The starting design was a nanobody (VHH) of 115 residues, modelled against a largely helical surface of a PIN domain-containing protein from Thermodesulfobacteriota. Everything said here about structures and binding comes from computation, not measurement.

Target: MSDSRVFVDTNIFLYAALEDDFQQGKRAGAVNLLKGITDKLVYVNTQVLHEFYSIMLRHGASDEAIHDRLNAIIGETKVSVITVKTVKRCWDIRMKYRYNYWDCLILASALEHDCGILYTEDLQNGQIIEKTLKIVNPFVS

Starting nanobody: EVQLVESGGGLVQAGESLRLSCAASGSLTGFQELGWYRQPPGKQREGVAAIIAIVKYDYAESVKGRFAISKANAKNTVYLQMNSLRPEDTAVYYCKVLKGGRDYWGQGTQVTVSS

Predicted starting complex, target first:
């Protein structure tokens, strides 16, 4: 069967990486998801990398620890660069769906790479975007 | 199929450092777990360090702050940096890869720390 392309949002990596987090219970779900999609083509974009760095710093992680984890993410995923074309698609999505702008940018990246699933907790679970991209929140039953 | 070969073991004095390498014959991308285990003399094999789900780094309490696991995808190699070594770190060290739901083990490399 053909490969399935999936996009993973920033918080999933953060929940797996942080030991003590105000969002207890989500760490196990994030770990299980990431272990469960190792046979997929996993996408992120450069926004995910930037957000991961910034939030890990706020939680007191050293630059060295952050680099190790980001290099692992970069090595295990396809990293999409946000281009002007991506930005303009983000604008179209914003106009059509009226989601938060940054969520629209994630959607634009996922659609640009023909991802079938976006794993995120920030949008409505089960919704299908542009008839091709399913939103899956791994933390709901 | 992944074949694993450890190297870098040896005899060192307490307080010194040693770096173990685990070379994989196949790609390490798509791993579920990359880890180091050790078997001290007369004891059962125990976990030392692991990278799980890409970003989760786990360490045994006895090695926290002294040992560091890392991965070099370009070389298909997993490393264990061991600092401030103690006699109780004496063991055969094994590399493990969990990929595709299957465990792959190396043959081990001896580390001996003299006081």
């Amino acid at each position: 069967m053909s490969d399935s392309r999936v996009f993973v949002d920033t918080n999933i990596f953060l929940y797996a990486a942080l030991e003590d987090d105000f969002q207890q219970g989500k760490r196990a779900g994030a770990v299980n998801l990431l272990k469960g999609i190792t046979d997929k083509l996993v996408y992120v974009n450069t926004q995910v990398l930037h957000e991961f760095y910034s939030i890990m710093l706020r939680h007191g992680a050293s630059d060295e620890a952050i680099h190790d984890r980001l290099n692992a993410i970069i090595g295990e995923t396809k990293v999409s660069v946000i281009t002007v074309k991506t930005v303009k698609r983000c604008w179209d999505i914003r106009m059509k769906y009226r989601y938060n702008y940054w969520d629209c940018l994630i959607l634009a990246s996922a659609l640009e790479h023909d991802c079938g699933i976006l794993y995120t907790e920030d949008l409505q679970n089960g919704q299908i975007i542009e008839k091709t991209l399913k939103i899956v929140n791994p933390f709901v039953s | 199929e992944v074949q694993l070969v450890e190297s870098g073991g040896g005899l060192v004095q307490a307080g010194e450092s040693l770096r173990l390498s685990c070379a994989a014959s196949g790609s390490l991308t798509g791993f579920q777990e990359l880890g180091w285990y050790r078997q001290p003399p007369g004891k059962q094999r125990e976990g030392v360090a692991a990278i799980i789900a890409i970003v989760k780094y786990d360490y045994a309490e006895s090695v926290k702050g002294r040992f560091a696991i890392s991965k070099a995808n370009a070389k298909n190699t997993v490393y264990l940096q061991m600092n401030s070594l103690r006699p109780e770190d004496t063991a055969v060290y094994y590399c493990k890869v969990l990929k595709g739901g299957r465990d792959y083990w190396g043959q081990g490399t001896q580390v001996t720390v003299s006081s």

Numbering runs sequentially along each chain, not by an antibody scheme. The nanobody's CDR2 laid A53, I54 and V55 on a hydrophobic patch that included target F13, A16, A17, V31, L34 and I73, while K56 and Y57 rested on target arginines. In CDR1, G30 and F31 met target E76, and Q32 met target K35. Framework K71 also formed a salt bridge with E76. Each variant was compared with the reference, the best design up to that point.

The first edit was K56→Y, replacing a lysine that lay against target R27, positive charge beside positive charge. Predicted binding was improved, and this variant became the reference. Tyrosine kept the R27 contact and also reached target V31, so it probably both relieved repulsion and covered more nonpolar surface.

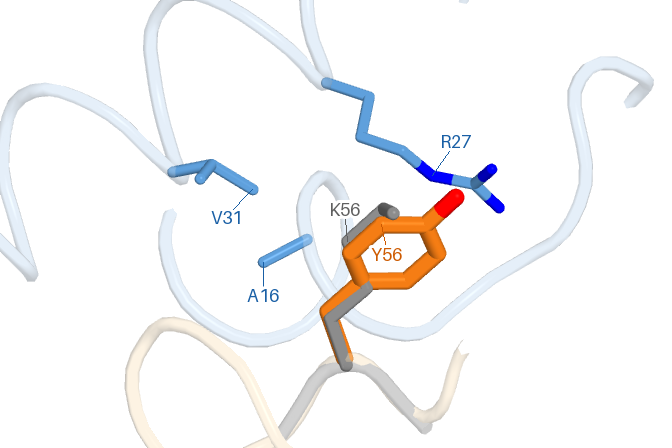
K56→Y beside target A16, R27 and V31, with the old side chain gray, the new one orange and target residues blue. Dashes in these pictures mark polar contacts in a single prediction; only those that persist from model to model count as bonds in the text.

Y56→T exchanged that ring, which spanned target R27 and V31, for a short polar side chain. This reduced predicted binding. Threonine touched V31 and hydrogen-bonded to the backbone of target A16 but no longer reached R27. Elsewhere, binder Q32 lost its hold on target K35, and binder V55 its backbone hydrogen bond to target R69. The new bond apparently could not offset these losses.

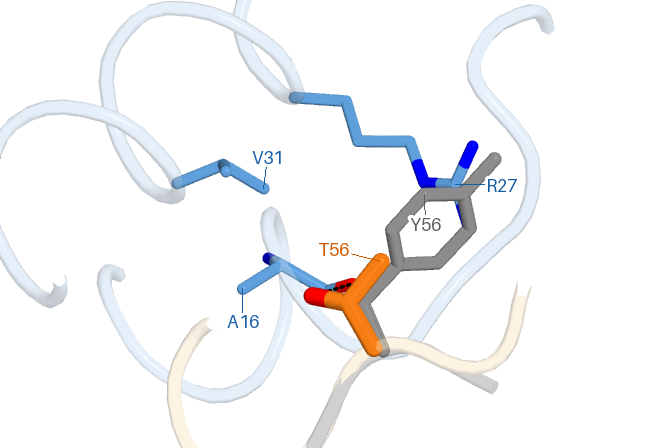
Y56→T with target A16, R27 and V31.

G30→K/V55→S altered a glycine whose backbone hydrogen-bonded to target E76 and a valine nestled among target F13, A16, A17, R69 and I73. Predicted binding was greatly reduced, and the nanobody could not be placed reliably. A polar serine would suit that hydrophobic pocket poorly, but losing glycine's flexibility may also have mattered.

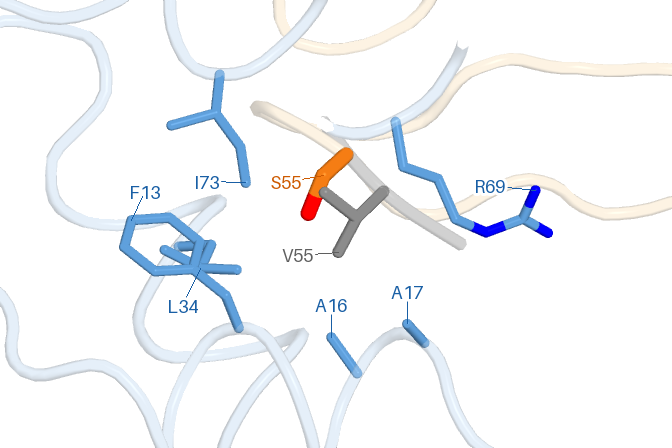
V55→S with target F13, A16, A17, L34, R69 and I73.

Y57→R replaced a tyrosine resting on target R69. Predicted binding was essentially unchanged. Arginine kept that contact and made a salt bridge with target D68, a gain perhaps cancelled by placing its charge near R69.

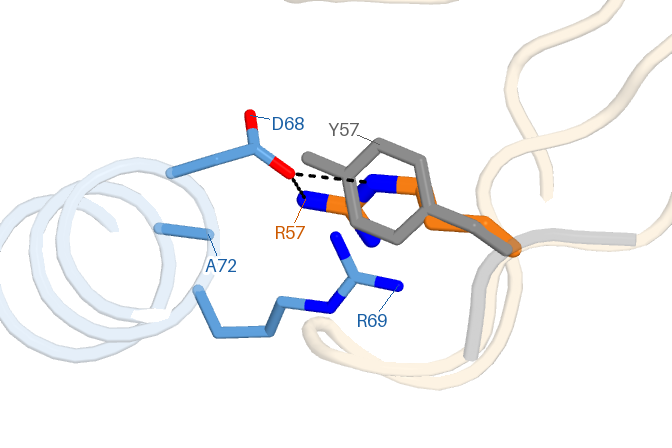
Y57→R with target D68, R69 and A72.

Y57→F removed only the hydroxyl from the same tyrosine beside target R69. The change left predicted binding about level, so Y57 stayed. Phenylalanine lay against target D68 and R69, although binder V55 lost its backbone hydrogen bond. The hydroxyl seemed dispensable.

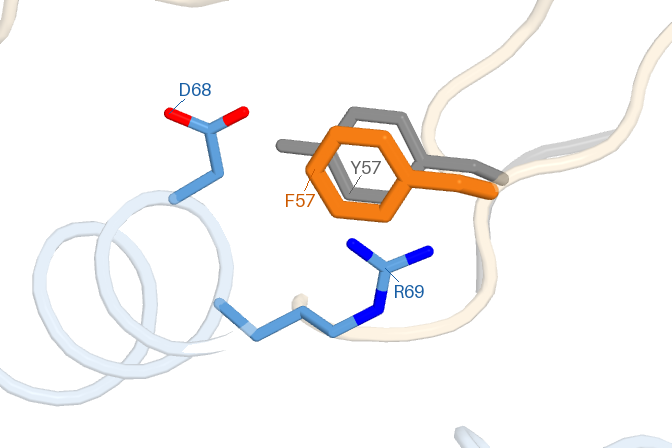
Y57→F with target D68 and R69.

Y56→M/Y57→V replaced both tyrosines, the first touching target R27 and V31, the second target R69. Predicted binding was reduced. Methionine retained only R27, and valine still touched R69, but binder V55 no longer packed against that arginine. Losing V31 fit the idea that position 56 should span both neighbours, though neither edit was tested alone.

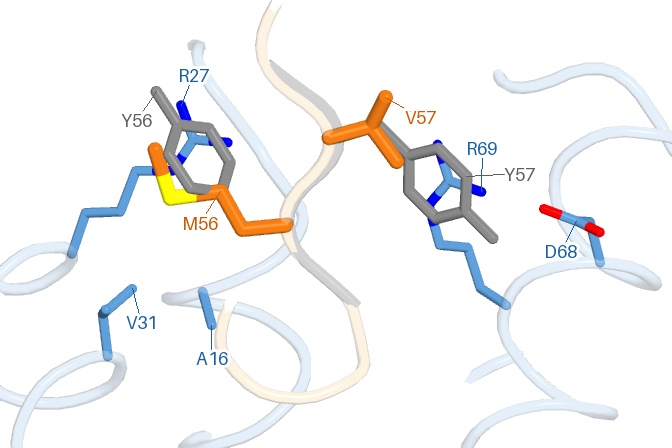
Y56→M/Y57→V with target A16, R27, V31, D68 and R69.

F31→Y/A53→G added a hydroxyl to the ring against target E76 and removed a methyl group that touched target V31 and L34. Predicted binding showed no clear change, and neither edit was kept. Tyrosine sat on E76 as phenylalanine had. Glycine only grazed the target, but binder I52 gained contact with V31, possibly compensating.

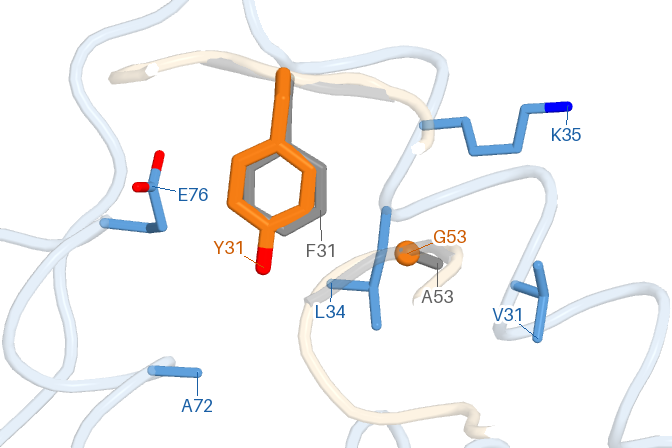
F31→Y/A53→G with target V31, L34, K35, A72 and E76.

G30→R/Q32→Y changed the glycine bonded to target E76 and a glutamine that lay against target K35 and T38, hydrogen-bonding to the K35 backbone. A large reduction in predicted binding followed, with no trustworthy model of the complex. The CDR1 loop may have been unable to accommodate the added bulk, but the two edits could not be separated.

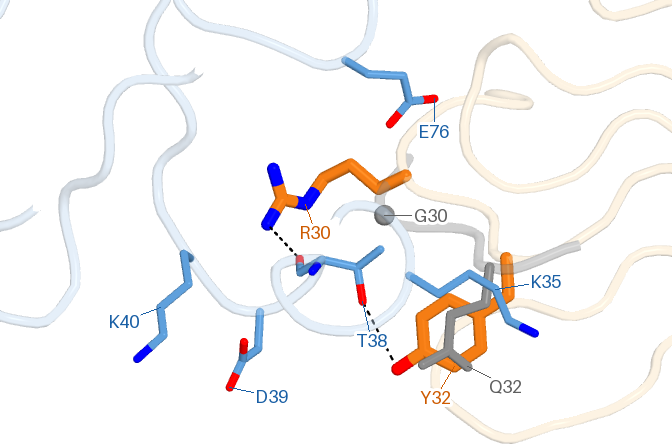
G30→R/Q32→Y with target K35, T38, D39, K40 and E76.

Q32→D/Y57→K put charges in place of the glutamine at target K35 and T38 and the tyrosine at target R69. Predicted binding was sharply reduced. Aspartate hydrogen-bonded to T38 but lost K35, and binder T29 took over from F31 in packing against target E76. Lysine paired with target D68 near R69, much as the tolerated arginine had. Suspicion therefore fell on aspartate, which is shorter than glutamine and lacks its hydrogen-bond donor, although it was not tested alone.

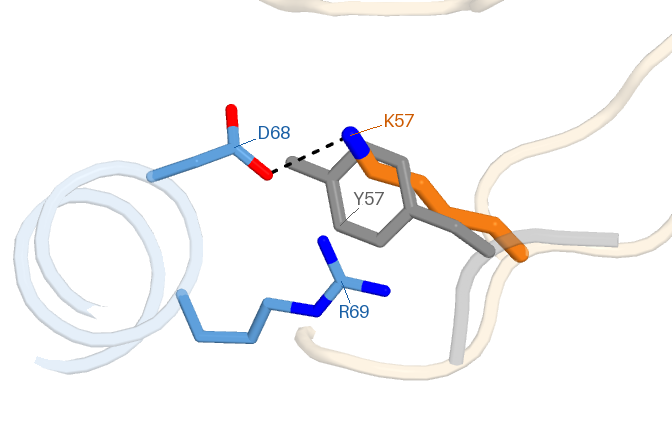
Y57→K with target D68 and R69.

T29→S trimmed a CDR1 residue that only brushed target G75 and E76. Predicted binding was effectively unchanged, and T29 stayed. Serine remained at the fringe of E76, so there was probably little to gain or lose.

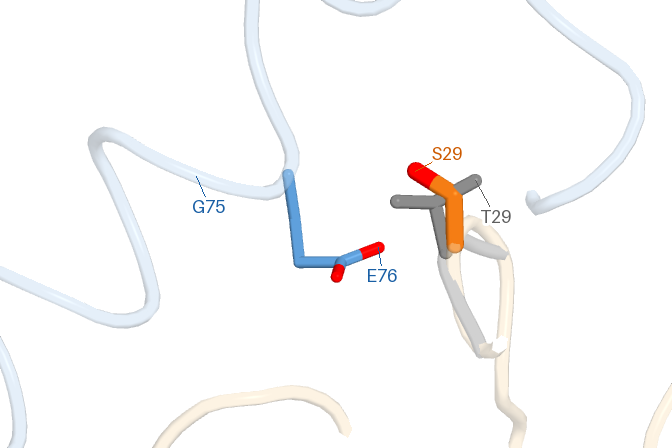
T29→S with target G75 and E76.

I54→M/L98→E changed an isoleucine lying on target A72, I73 and E76, and a CDR3 leucine with no consistent target contact. Together they improved predicted binding, and both entered the reference. The unbranched methionine extended to target F13 and L34 while keeping A72 and E76, and glutamate formed a salt bridge with target K35. Deeper hydrophobic packing, the new charge pair, or both could explain the gain.

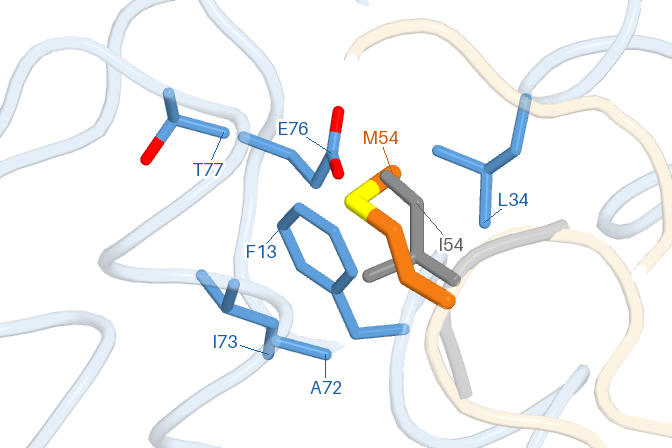
I54→M with target F13, L34, A72, I73, E76 and T77.

A53→Q enlarged the small residue set against target V31 and L34. Predicted binding was greatly reduced. Glutamine touched L34 and target K35 but not V31, while binder M54 lost L34 and binder Q32 lost its hydrogen bond to K35. New contacts from binder T29 to target E76 and binder V55 to target F52 suggested a shifted fit. The site probably lacked room for a long polar side chain.

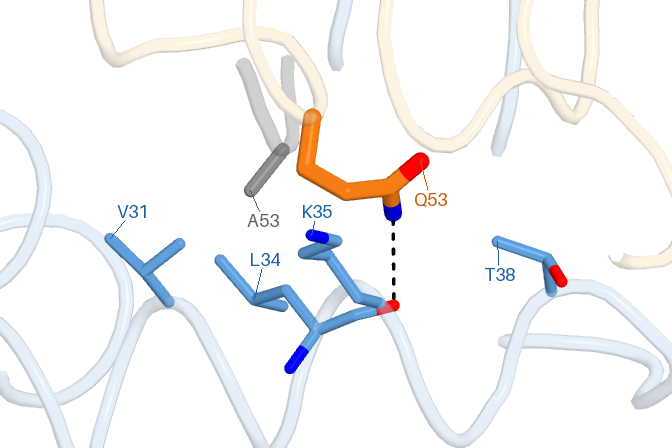
A53→Q with target V31, L34, K35 and T38.

F31→W enlarged the aromatic ring lying against target E76. Predicted binding was improved, and W31 joined the reference. Tryptophan kept the packing and added a hydrogen bond to E76, presumably through its indole NH. Neither phenylalanine nor tyrosine had made that bond, suggesting that the placement of the donor mattered.

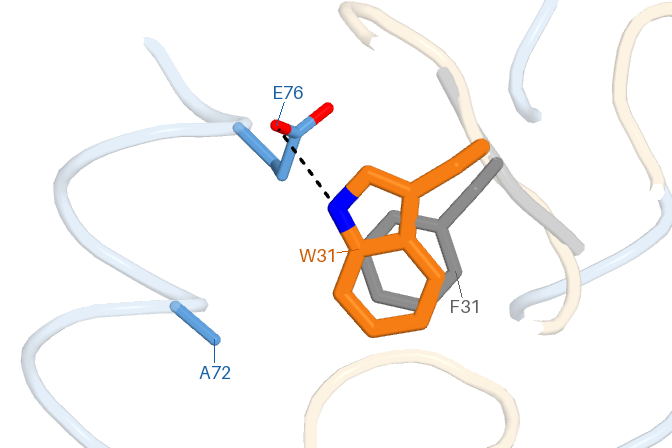
F31→W with target A72 and E76.

L28→R introduced a positive charge where leucine made only glancing contact with target E76. The edit reduced predicted binding. Arginine itself still hardly met E76. Binder K71 formed a salt bridge with E76 and binder N73 hydrogen-bonded to the backbone of target N71, but binder W31 lost its hydrogen bond and binder I52 its contact with target K35. The effect seemed indirect, perhaps a change in the shape of CDR1.

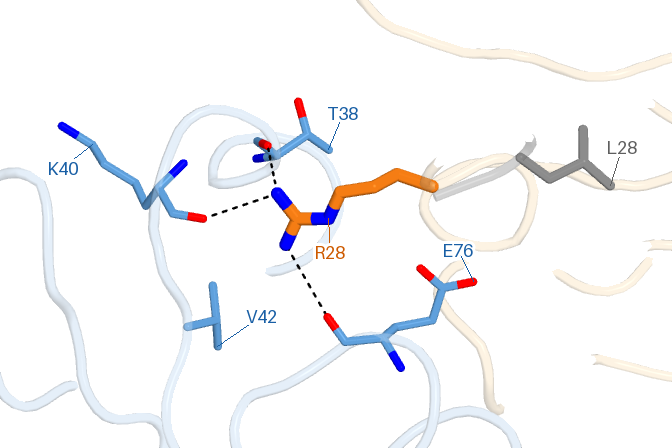
L28→R with target T38, K40, V42 and E76.

G30→F/I52→K replaced the glycine bonded to target E76 and an isoleucine that leaned on target K35. Predicted binding was reduced. Phenylalanine preserved the backbone hydrogen bond, whereas lysine left K35 and only skimmed target V31, and binder E33 gained a salt bridge with K35. Lost packing, repulsion between the lysines or strain at position 30 could each have contributed.

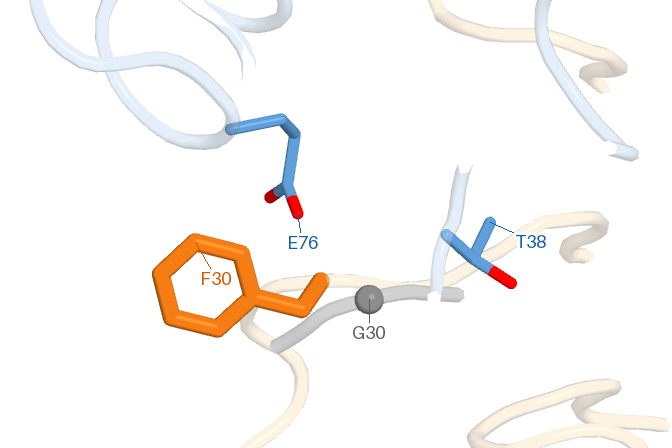
G30→F with target T38 and E76.

The best design overall carried F31→W/I54→M/K56→Y/L98→E. Its predicted binding was greatly improved over the start, and its interface was modelled with confidence.

Final nanobody: EVQLVESGGGLVQAGESLRLSCAASGSLTGWQELGWYRQPPGKQREGVAAIIAMVYYDYAESVKGRFAISKANAKNTVYLQMNSLRPEDTAVYYCKVEKGGRDYWGQGTQVTVSS

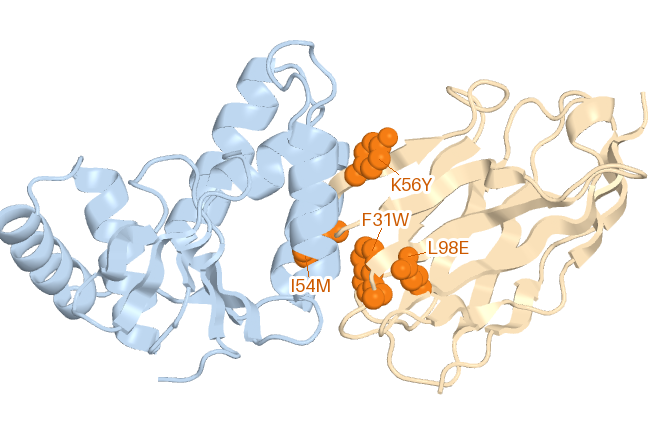
The whole final complex, with the target pale blue, the binder pale orange and the side chains that differ from the start as orange spheres.

The predictions favored a hydrophobic CDR2 at the centre of the interface: a small residue at binder position 53 against target V31 and L34, methionine at 54 reaching target F13 and L34, and valine at 55 in the pocket around target F13, A16, A17 and I73. Position 56 did best with an uncharged aromatic spanning target R27 and V31, while 57 accepted aromatics or arginine.

Around that core, they favored polar partners for two charged target residues. E76 was met by the backbone of binder G30 and the ring of W31, and K35 by binder Q32 and E98, with I52 alongside. The evidence for M54 and E98 was joint.

The predictions argued against a long polar side chain at 53, lysine or threonine at 56, and arginine at 28. Replacing G30, Q32, I52 or V55 also looked risky, though each was changed only alongside another edit. Overall, they favored new hydrogen bonds and salt bridges when the existing fit was preserved.